# Designing a minibinder against a germin-like protein

This site on a germin-like protein from Pentapetalae poses a mixed chemical problem. Aromatic and aliphatic side chains on its strands and helices need covering, while the neighbouring loops expose polar groups that give up water when a binder arrives. The starting design meets this surface with 68 residues arranged in three helices.

Target sequence: MQRRKLATADDFFFSGLNIGKITSNSVGSSVTPVNVAQISGLNTLGISLARIDYAANGGLNPPHTHPRATEILVVLEGTLYVGFVTSNPDNRLIAEVLNKGDVFVFPVGLVHFQFNPGKSKAVAIAALSSQDPGVITIANAVFGSDPSINPDVLSKAFKLDKSMVKSLQSKF

Starting binder: DERLSAESIAKAMKKQLPRIAERLEESGSGDIFEVIRELIIEAIEEGEEKEAFALQLLADVFAKAEDR

Folding the sequences together gives this model.
Amino acid sequence: MQRRKLATADDFFFSGLNIGKITSNSVGSSVTPVNVAQISGLNTLGISLARIDYAANGGLNPPHTHPRATEILVVLEGTLYVGFVTSNPDNRLIAEVLNKGDVFVFPVGLVHFQFNPGKSKAVAIAALSSQDPGVITIANAVFGSDPSINPDVLSKAFKLDKSMVKSLQSKF
Amino acid sequence: DERLSAESIAKAMKKQLPRIAERLEESGSGDIFEVIRELIIEAIEEGEEKEAFALQLLADVFAKAEDR
């Protein structure tokens, strides 16, 4: 294998995390990732960052998981309602309201969320224990897969009518 | 502790759909996301955490339809 070119500062640098993203989308949140795709020098180093902007009056980062990382989040501005759901068999909700300077941890692989119930915007920074943490949004995985999960499977799993399952799937 | 099982979440989702529809008809804006966000805030204030979680899932489902 030939030697790659020498590392430079650019391989370890990212600027612009002080700039918020527009949150005028339907869920009212936007993520600015800083992982190996943004900083190639993070490869194999086991960390990444993200900035999350949440619109006032209900900005939502909906239920999702990071399959390869634990996340630690600090609120820089505003208020967030956050939580995660524990594994089977208990499936307990562990939730809290965070204010500026508060910190919360989302253990690897667990379903979690953040929601801004406040009247002003919220901003958080999160660190993740992988340079490539991944994301699985629960609604996408369950109802929005391509090809779709057979409605009989979801109907049995949730004890929902097939017509309701098909209706939810149709939104994707 | 009430569990957030698939069945209990689905049951909460079924209960919230007619509430969303009713609020949407009463709404001046007709904005389904504004309605859902208001319902989430109410659920949090009332300590109804399972309902808040179910409403968050519904918000995301409806957002996918609009974002397409």

All structures and outcomes here come from computation, and none is an experimental measurement. Each variant is made from, and compared with, the best design so far, called the reference. Edited residues always belong to the binder.

## 1. p.Gln56Met

Gln56, in helix 3, lies against target Leu60, Pro63 and Phe113. What does methionine do here?

Prediction: Binding is predicted to be stronger, and this variant becomes the reference. Met56 keeps those neighbours and adds target Tyr81 and Phe115. A flexible nonpolar chain probably suits this greasy patch better than an amide does.

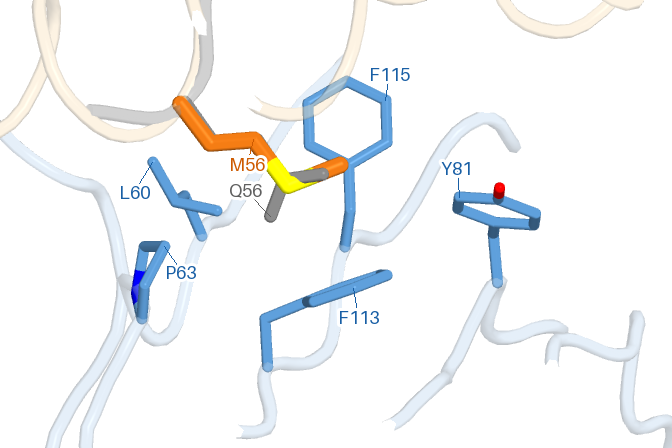
p.Gln56Met, with the old side chain gray, the new one orange, and target Leu60, Pro63, Tyr81, Phe113 and Phe115 blue. The close-ups each come from a single predicted structure, whose polar contacts are dashed; a bond that most other predictions lack is treated as absent in the text.

## 2. p.Asp60Glu

Asp60, in helix 3, touches target Pro62 and Ala139. Does a longer acid matter?

Prediction: Predicted affinity is about the same, so the reference stands. Glu60 adds hydrogen bonds to target Thr137 and the backbone of Ala139 and Asn140. The cost of shedding water, or contacts lost elsewhere, may offset them.

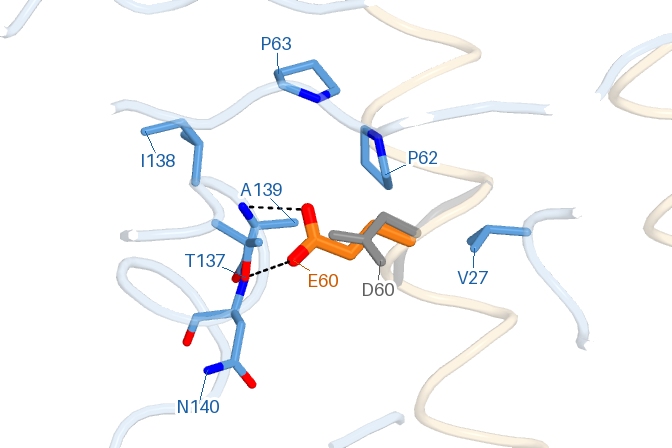
p.Asp60Glu near target Pro62, Thr137, Ala139 and Asn140.

## 3. p.Phe33Leu

Phe33, in helix 2, rests on target Ser26. How does leucine compare?

Prediction: Predicted affinity is higher, and Leu33 joins the reference. It still touches Ser26, while binder Lys64 gains a hydrogen bond to target Asn140 and Met56 loses target Phe115. The smaller side chain may fit more easily beside this loop, though the contacts give no clear reason.

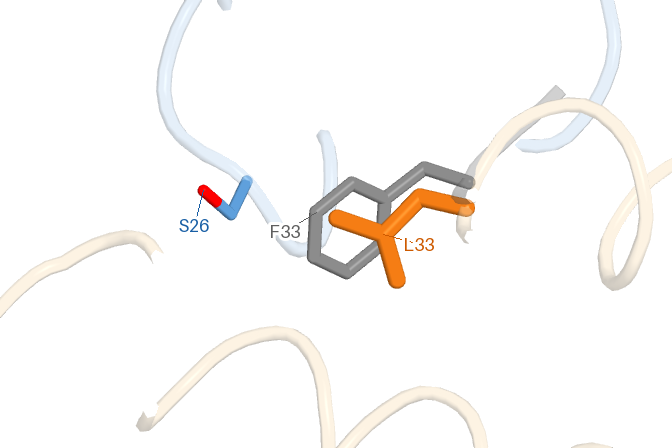
p.Phe33Leu beside target Ser26.

## 4. p.Ser8Leu

Ser8, in helix 1, has no lasting contact with the target. What follows from placing leucine there?

Prediction: Predicted binding is much weaker, and Ser8 stays. Leu8 makes no lasting contact either, and binder Arg3 loses its hydrogen bond to the backbone of target Pro89. The contacts hardly explain so large a drop; an effect on the binder's own structure is possible.

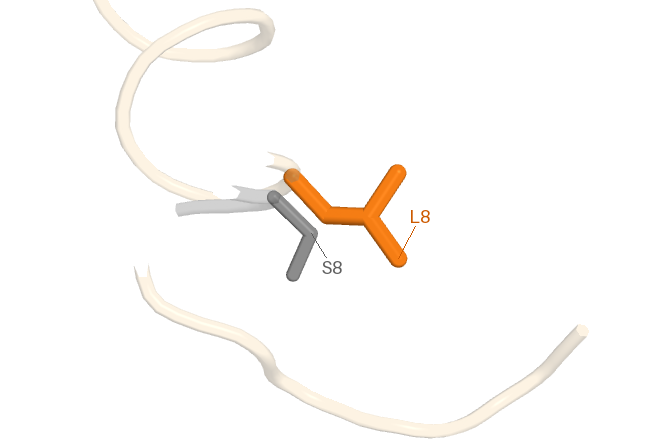
p.Ser8Leu, with no target residue close enough to draw.

## 5. p.Asp67Glu

Asp67, late in helix 3, hydrogen-bonds to target Ser26. What does an extra methylene do?

Prediction: Little changes in predicted affinity, and the edit is dropped. Glu67 touches Ser26 without the hydrogen bond, and binder Lys64 loses its bond to target Asn140. Neither bond appears essential.

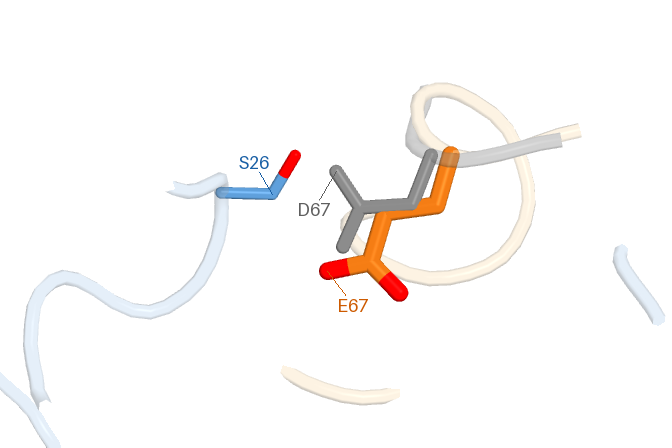
p.Asp67Glu beside target Ser26.

## 6. p.Ala6Pro

Ala6, early in helix 1, sits against target Phe158. How does proline fare?

Prediction: Predicted binding holds level, so Ala6 remains. Pro6 keeps the Phe158 contact. Proline is probably tolerated because a helix's first turn does not need the backbone NH that it lacks.

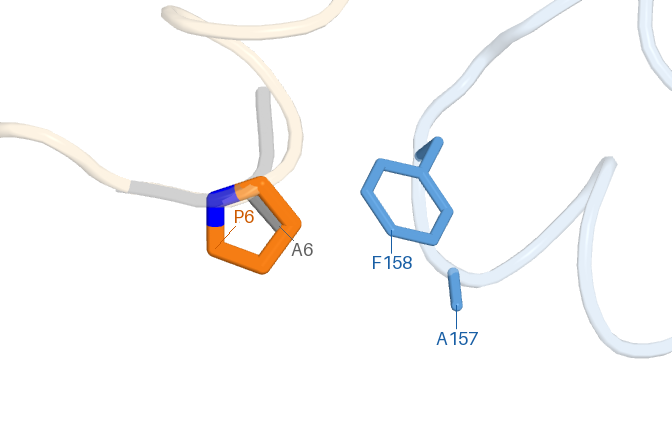
p.Ala6Pro near target Ala157 and Phe158.

## 7. p.Ala10Tyr

Ala10, in helix 1, contacts target Phe158 and Leu160. What happens with a large aromatic side chain?

Prediction: Predicted affinity is lower, and the edit is discarded. Tyr10 keeps both contacts, touches target Lys159 and hydrogen-bonds to its backbone, but binder Lys14 loses target Leu160. The ring may hinder the helix from settling closely.

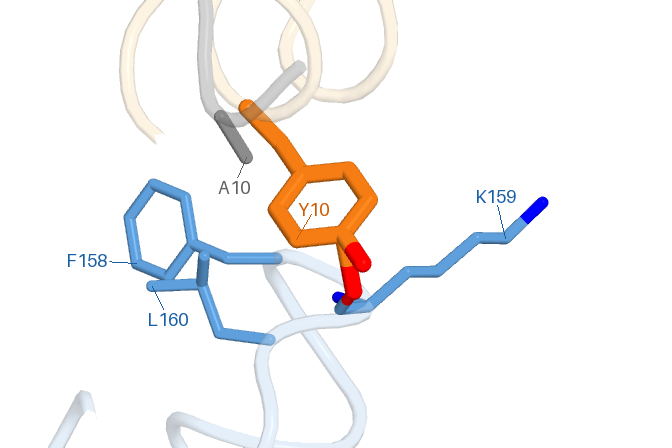
p.Ala10Tyr with target Phe158, Lys159 and Leu160.

## 8. p.Arg68His

Arg68, the binder's final residue, leans on target Phe172. What does histidine change?

Prediction: There is no clear shift in predicted binding, and Arg68 stays. His68 has no persistent target contact, suggesting that this terminal interaction contributes little.

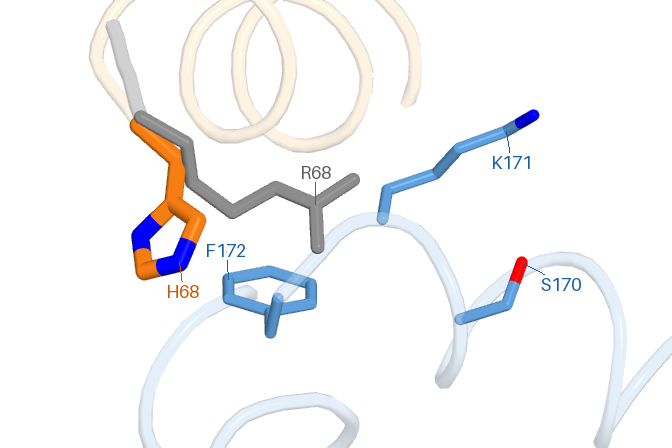
p.Arg68His near target Ser170, Lys171 and Phe172.

## 9. p.Lys64Ala

Lys64, in helix 3, hydrogen-bonds to target Asn140 and touches Phe172. What if it is cut back to alanine?

Prediction: Predicted affinity is essentially unchanged, as is the reference. Ala64 keeps Phe172 but loses the bond, while binder Arg3 gains one to target Asn91. The lysine's bond seems dispensable.

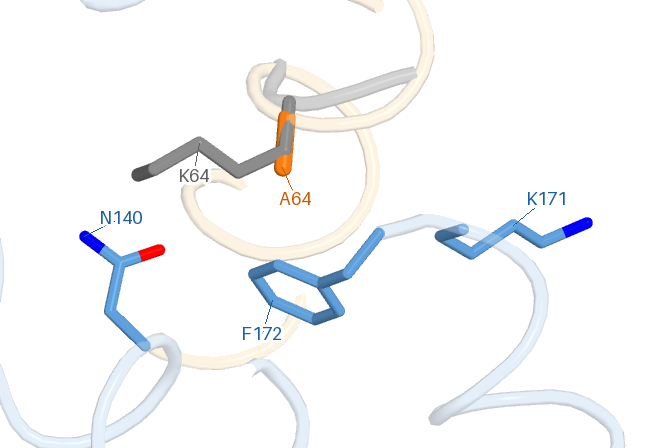
p.Lys64Ala near target Asn140, Lys171 and Phe172.

## 10. p.Lys64Met

Would methionine serve in place of the same lysine, which reaches target Asn140 and Phe172?

Prediction: Weaker binding is predicted, so Lys64 remains. Met64 keeps Phe172 and loses the Asn140 bond, but alanine did likewise without penalty. A long nonpolar chain may be poorly suited to this partly polar spot.

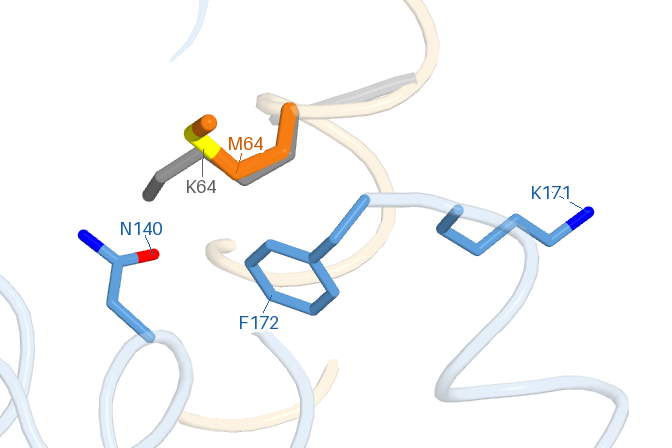
p.Lys64Met near target Asn140, Lys171 and Phe172.

## 11. p.Arg3Tyr

Arg3, in the binder's opening loop, touches target Asp90 and hydrogen-bonds to the backbone of Pro89. How does tyrosine compare?

Prediction: The variant has lower predicted affinity and is set aside. Tyr3 touches Asp90 but loses the hydrogen bond. A flexible, positive side chain probably complements this acidic loop better.

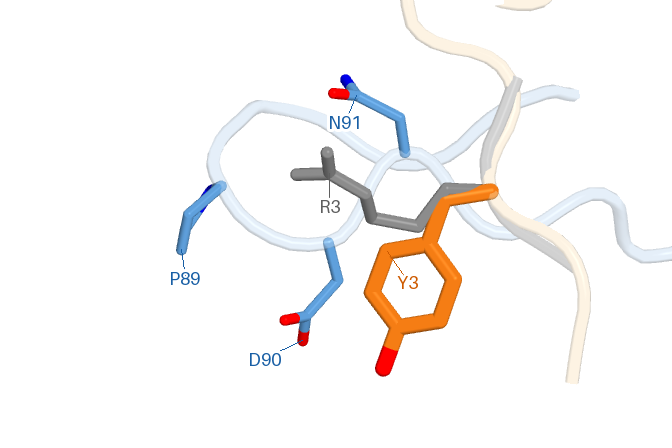
p.Arg3Tyr with target Pro89, Asp90 and Asn91.

## 12. p.Leu4Val/p.Asp67Glu

Leu4, in the opening loop, contacts target Val85 and Leu93 and forms a backbone-to-backbone hydrogen bond with Asn91. Asp67 bonds to target Ser26. What does changing both do?

Prediction: Predicted binding is comparable, and neither edit is kept. Val4 preserves all of leucine's partners, Glu67 again merely touches Ser26, and binder Glu49 gains a hydrogen bond to target Tyr81. Either aliphatic residue appears adequate at position 4.

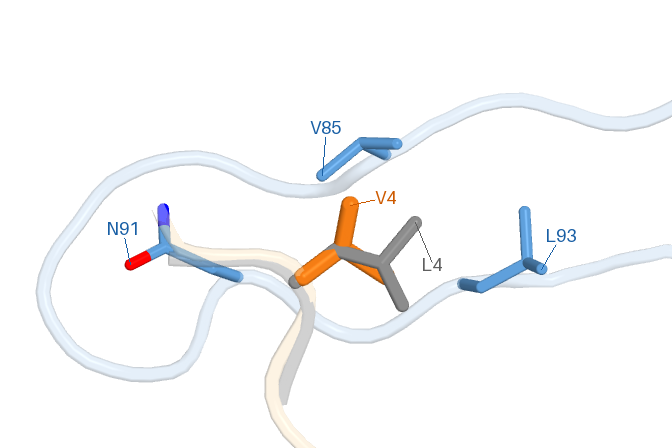
p.Leu4Val with target Val85, Asn91 and Leu93.

## 13. p.Arg68Tyr

The terminal Arg68 touches target Phe172. What comes of offering tyrosine instead?

Prediction: Predicted binding is weaker, leaving Arg68 in place. Tyr68 finds no lasting partner. Histidine lost the same contact without penalty, so the contacts do not explain this result.

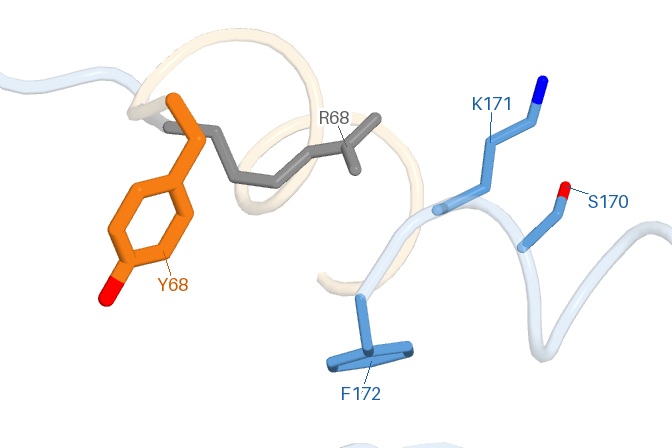
p.Arg68Tyr near target Ser170, Lys171 and Phe172.

## 14. p.Ala65Ile

Ala65, in helix 3, touches target Lys171, and their backbones share a hydrogen bond. What is the effect of isoleucine?

Prediction: Affinity is predicted to be lower, so Ala65 stays. Ile65 still touches Lys171, but the backbone bond disappears and binder Val61 loses target Leu168. Branched bulk probably pushes the two backbones apart.

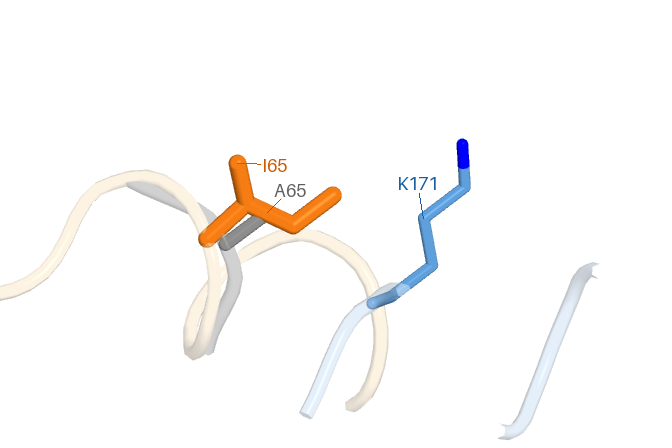
p.Ala65Ile beside target Lys171.

## 15. p.Ala10Gly/p.Ala59Leu

Ala10, in helix 1, contacts target Phe158 and Leu160, while Ala59, in helix 3, only grazes target Leu60. What if the first shrinks and the second grows?

Prediction: Predicted binding is stronger, and both edits enter the reference. Gly10 only brushes its former partners, whereas Leu59 settles against Leu60. Binder Met13 gains target Phe143 and Leu160, although binder Glu7 loses its salt bridge to target Lys159 and binder Lys14 loses Leu160. Improved nonpolar packing is a plausible cause, but neither edit can be credited alone.

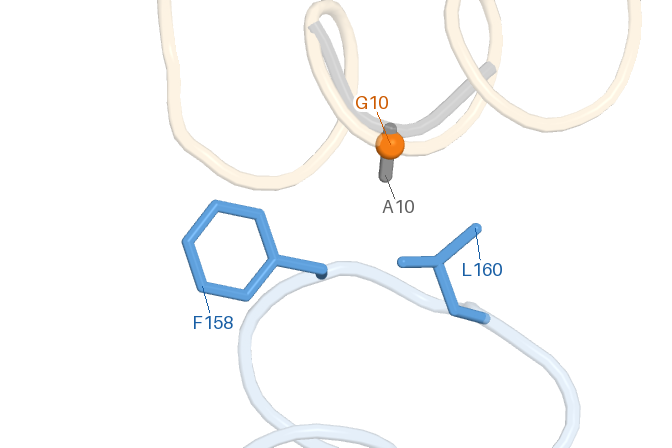
p.Ala10Gly near target Phe158 and Leu160.

## 16. p.Ile40Thr

Ile40, in helix 2, lies on target Phe115. How does the smaller, more polar threonine fare?

Prediction: Predicted affinity barely moves, and Ile40 is retained. Thr40 still touches Phe115, perhaps through its methyl group. Contacts elsewhere shift both ways, with binder Met56 gaining target Phe115 and losing Pro63.

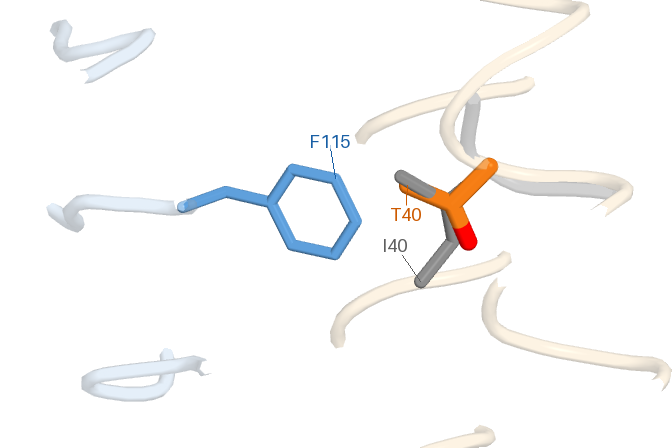
p.Ile40Thr beside target Phe115.

## 17. p.Ile40Leu

Does the branching of Ile40 matter where it meets target Phe115?

Prediction: Leucine gives similar predicted binding, so the reference stands. Leu40 keeps the contact, suggesting that this ring accepts several shapes of neighbour.

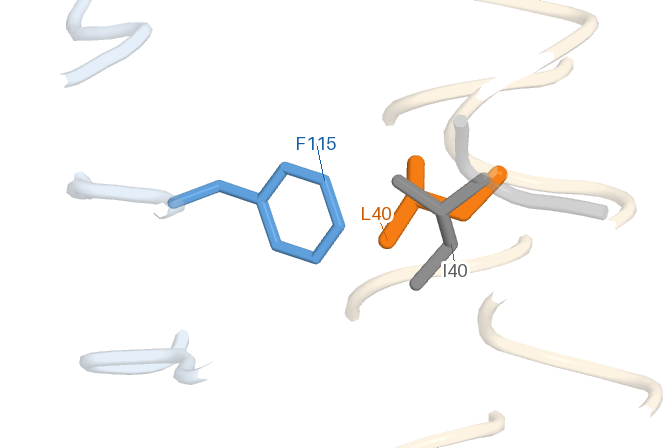
p.Ile40Leu beside target Phe115.

## 18. p.Arg68Lys

In the current reference, Arg68 touches target Phe172 and hydrogen-bonds to the backbone of Ser170. What does lysine do?

Prediction: Predicted affinity stays about level, and the edit is not adopted. Lys68 keeps both interactions and adds a bond to the Phe172 backbone, which may be worth little at a mobile chain end.

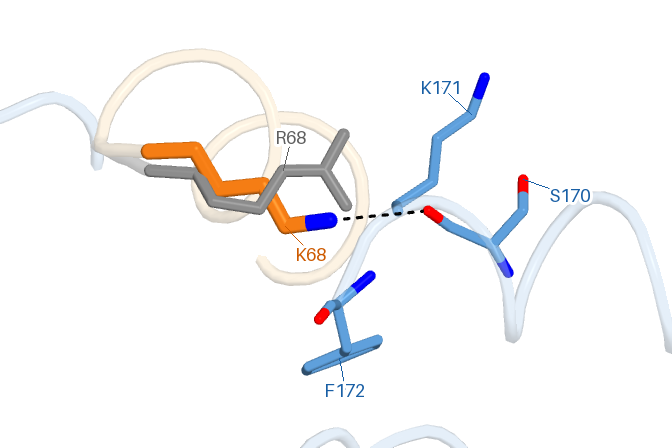
p.Arg68Lys with target Ser170, Lys171 and Phe172.

## 19. p.Lys64Ala/p.Arg68Lys

Lys64 bonds to target Asn140, Arg68 bonds to the backbone of target Ser170, and both touch Phe172. How do these two edits behave together?

Prediction: The pair leaves predicted binding much as it was and is not kept. Both residues still touch Phe172, and the Ser170 bond survives while the Asn140 bond goes. As with the single edits, these details seem to matter little.

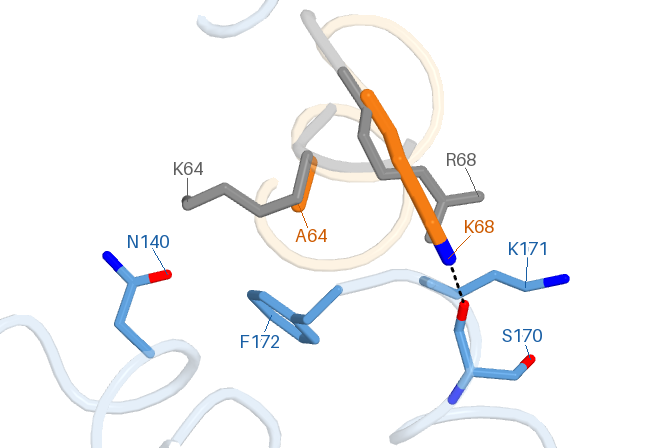
p.Lys64Ala/p.Arg68Lys with target Asn140, Ser170, Lys171 and Phe172.

## What this target wants from a binder

The best design is variant 15, carrying p.Ala10Gly/p.Phe33Leu/p.Gln56Met/p.Ala59Leu. Its predicted binding is far stronger than that of the starting design, and its interface is modelled with confidence.

Final binder: DERLSAESIGKAMKKQLPRIAERLEESGSGDILEVIRELIIEAIEEGEEKEAFALMLLLDVFAKAEDR

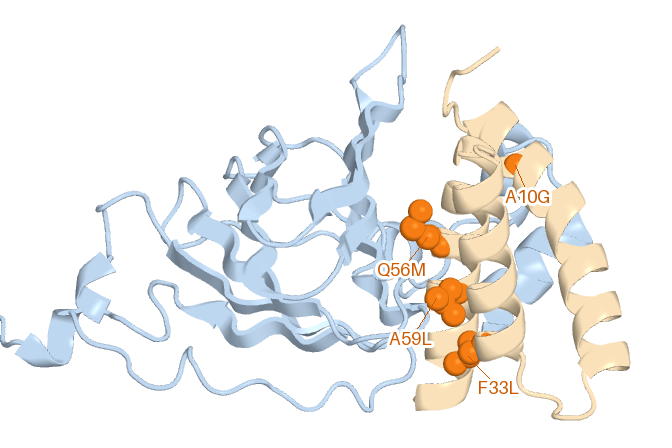
The final complex, with the target pale blue, the binder pale orange, and side chains that differ from the start as orange spheres.

The predictions favor a nonpolar centre. Binder Met56 and Phe53, with Leu57 and Leu59, cover the patch around target Leu60, Pro63 and Phe113. Binder Ile40, Ile41 and Ile44 meet target Phe115, while Met13 and Leu17 reach target Phe143, Leu160 and Met164. Of these binder positions, only 40, 56 and 59 were varied, and 40 accepts threonine or leucine.

Around that centre, the predictions favor leucine over phenylalanine at binder position 33, an aliphatic residue at 4, arginine at 3 beside the acidic loop, and alanine at 65 where the backbones meet. Position 10 appears to suit a small residue, though glycine was tested only together with Leu59.

They disfavor tyrosine at 3, 10 or 68, methionine at 64, isoleucine at 65 and especially leucine at 8, despite its lack of target contact. Extra hydrogen bonds from positions 60 and 68 bring no predicted gain in affinity, so the fit of a side chain appears a better guide here than the number of bonds it makes.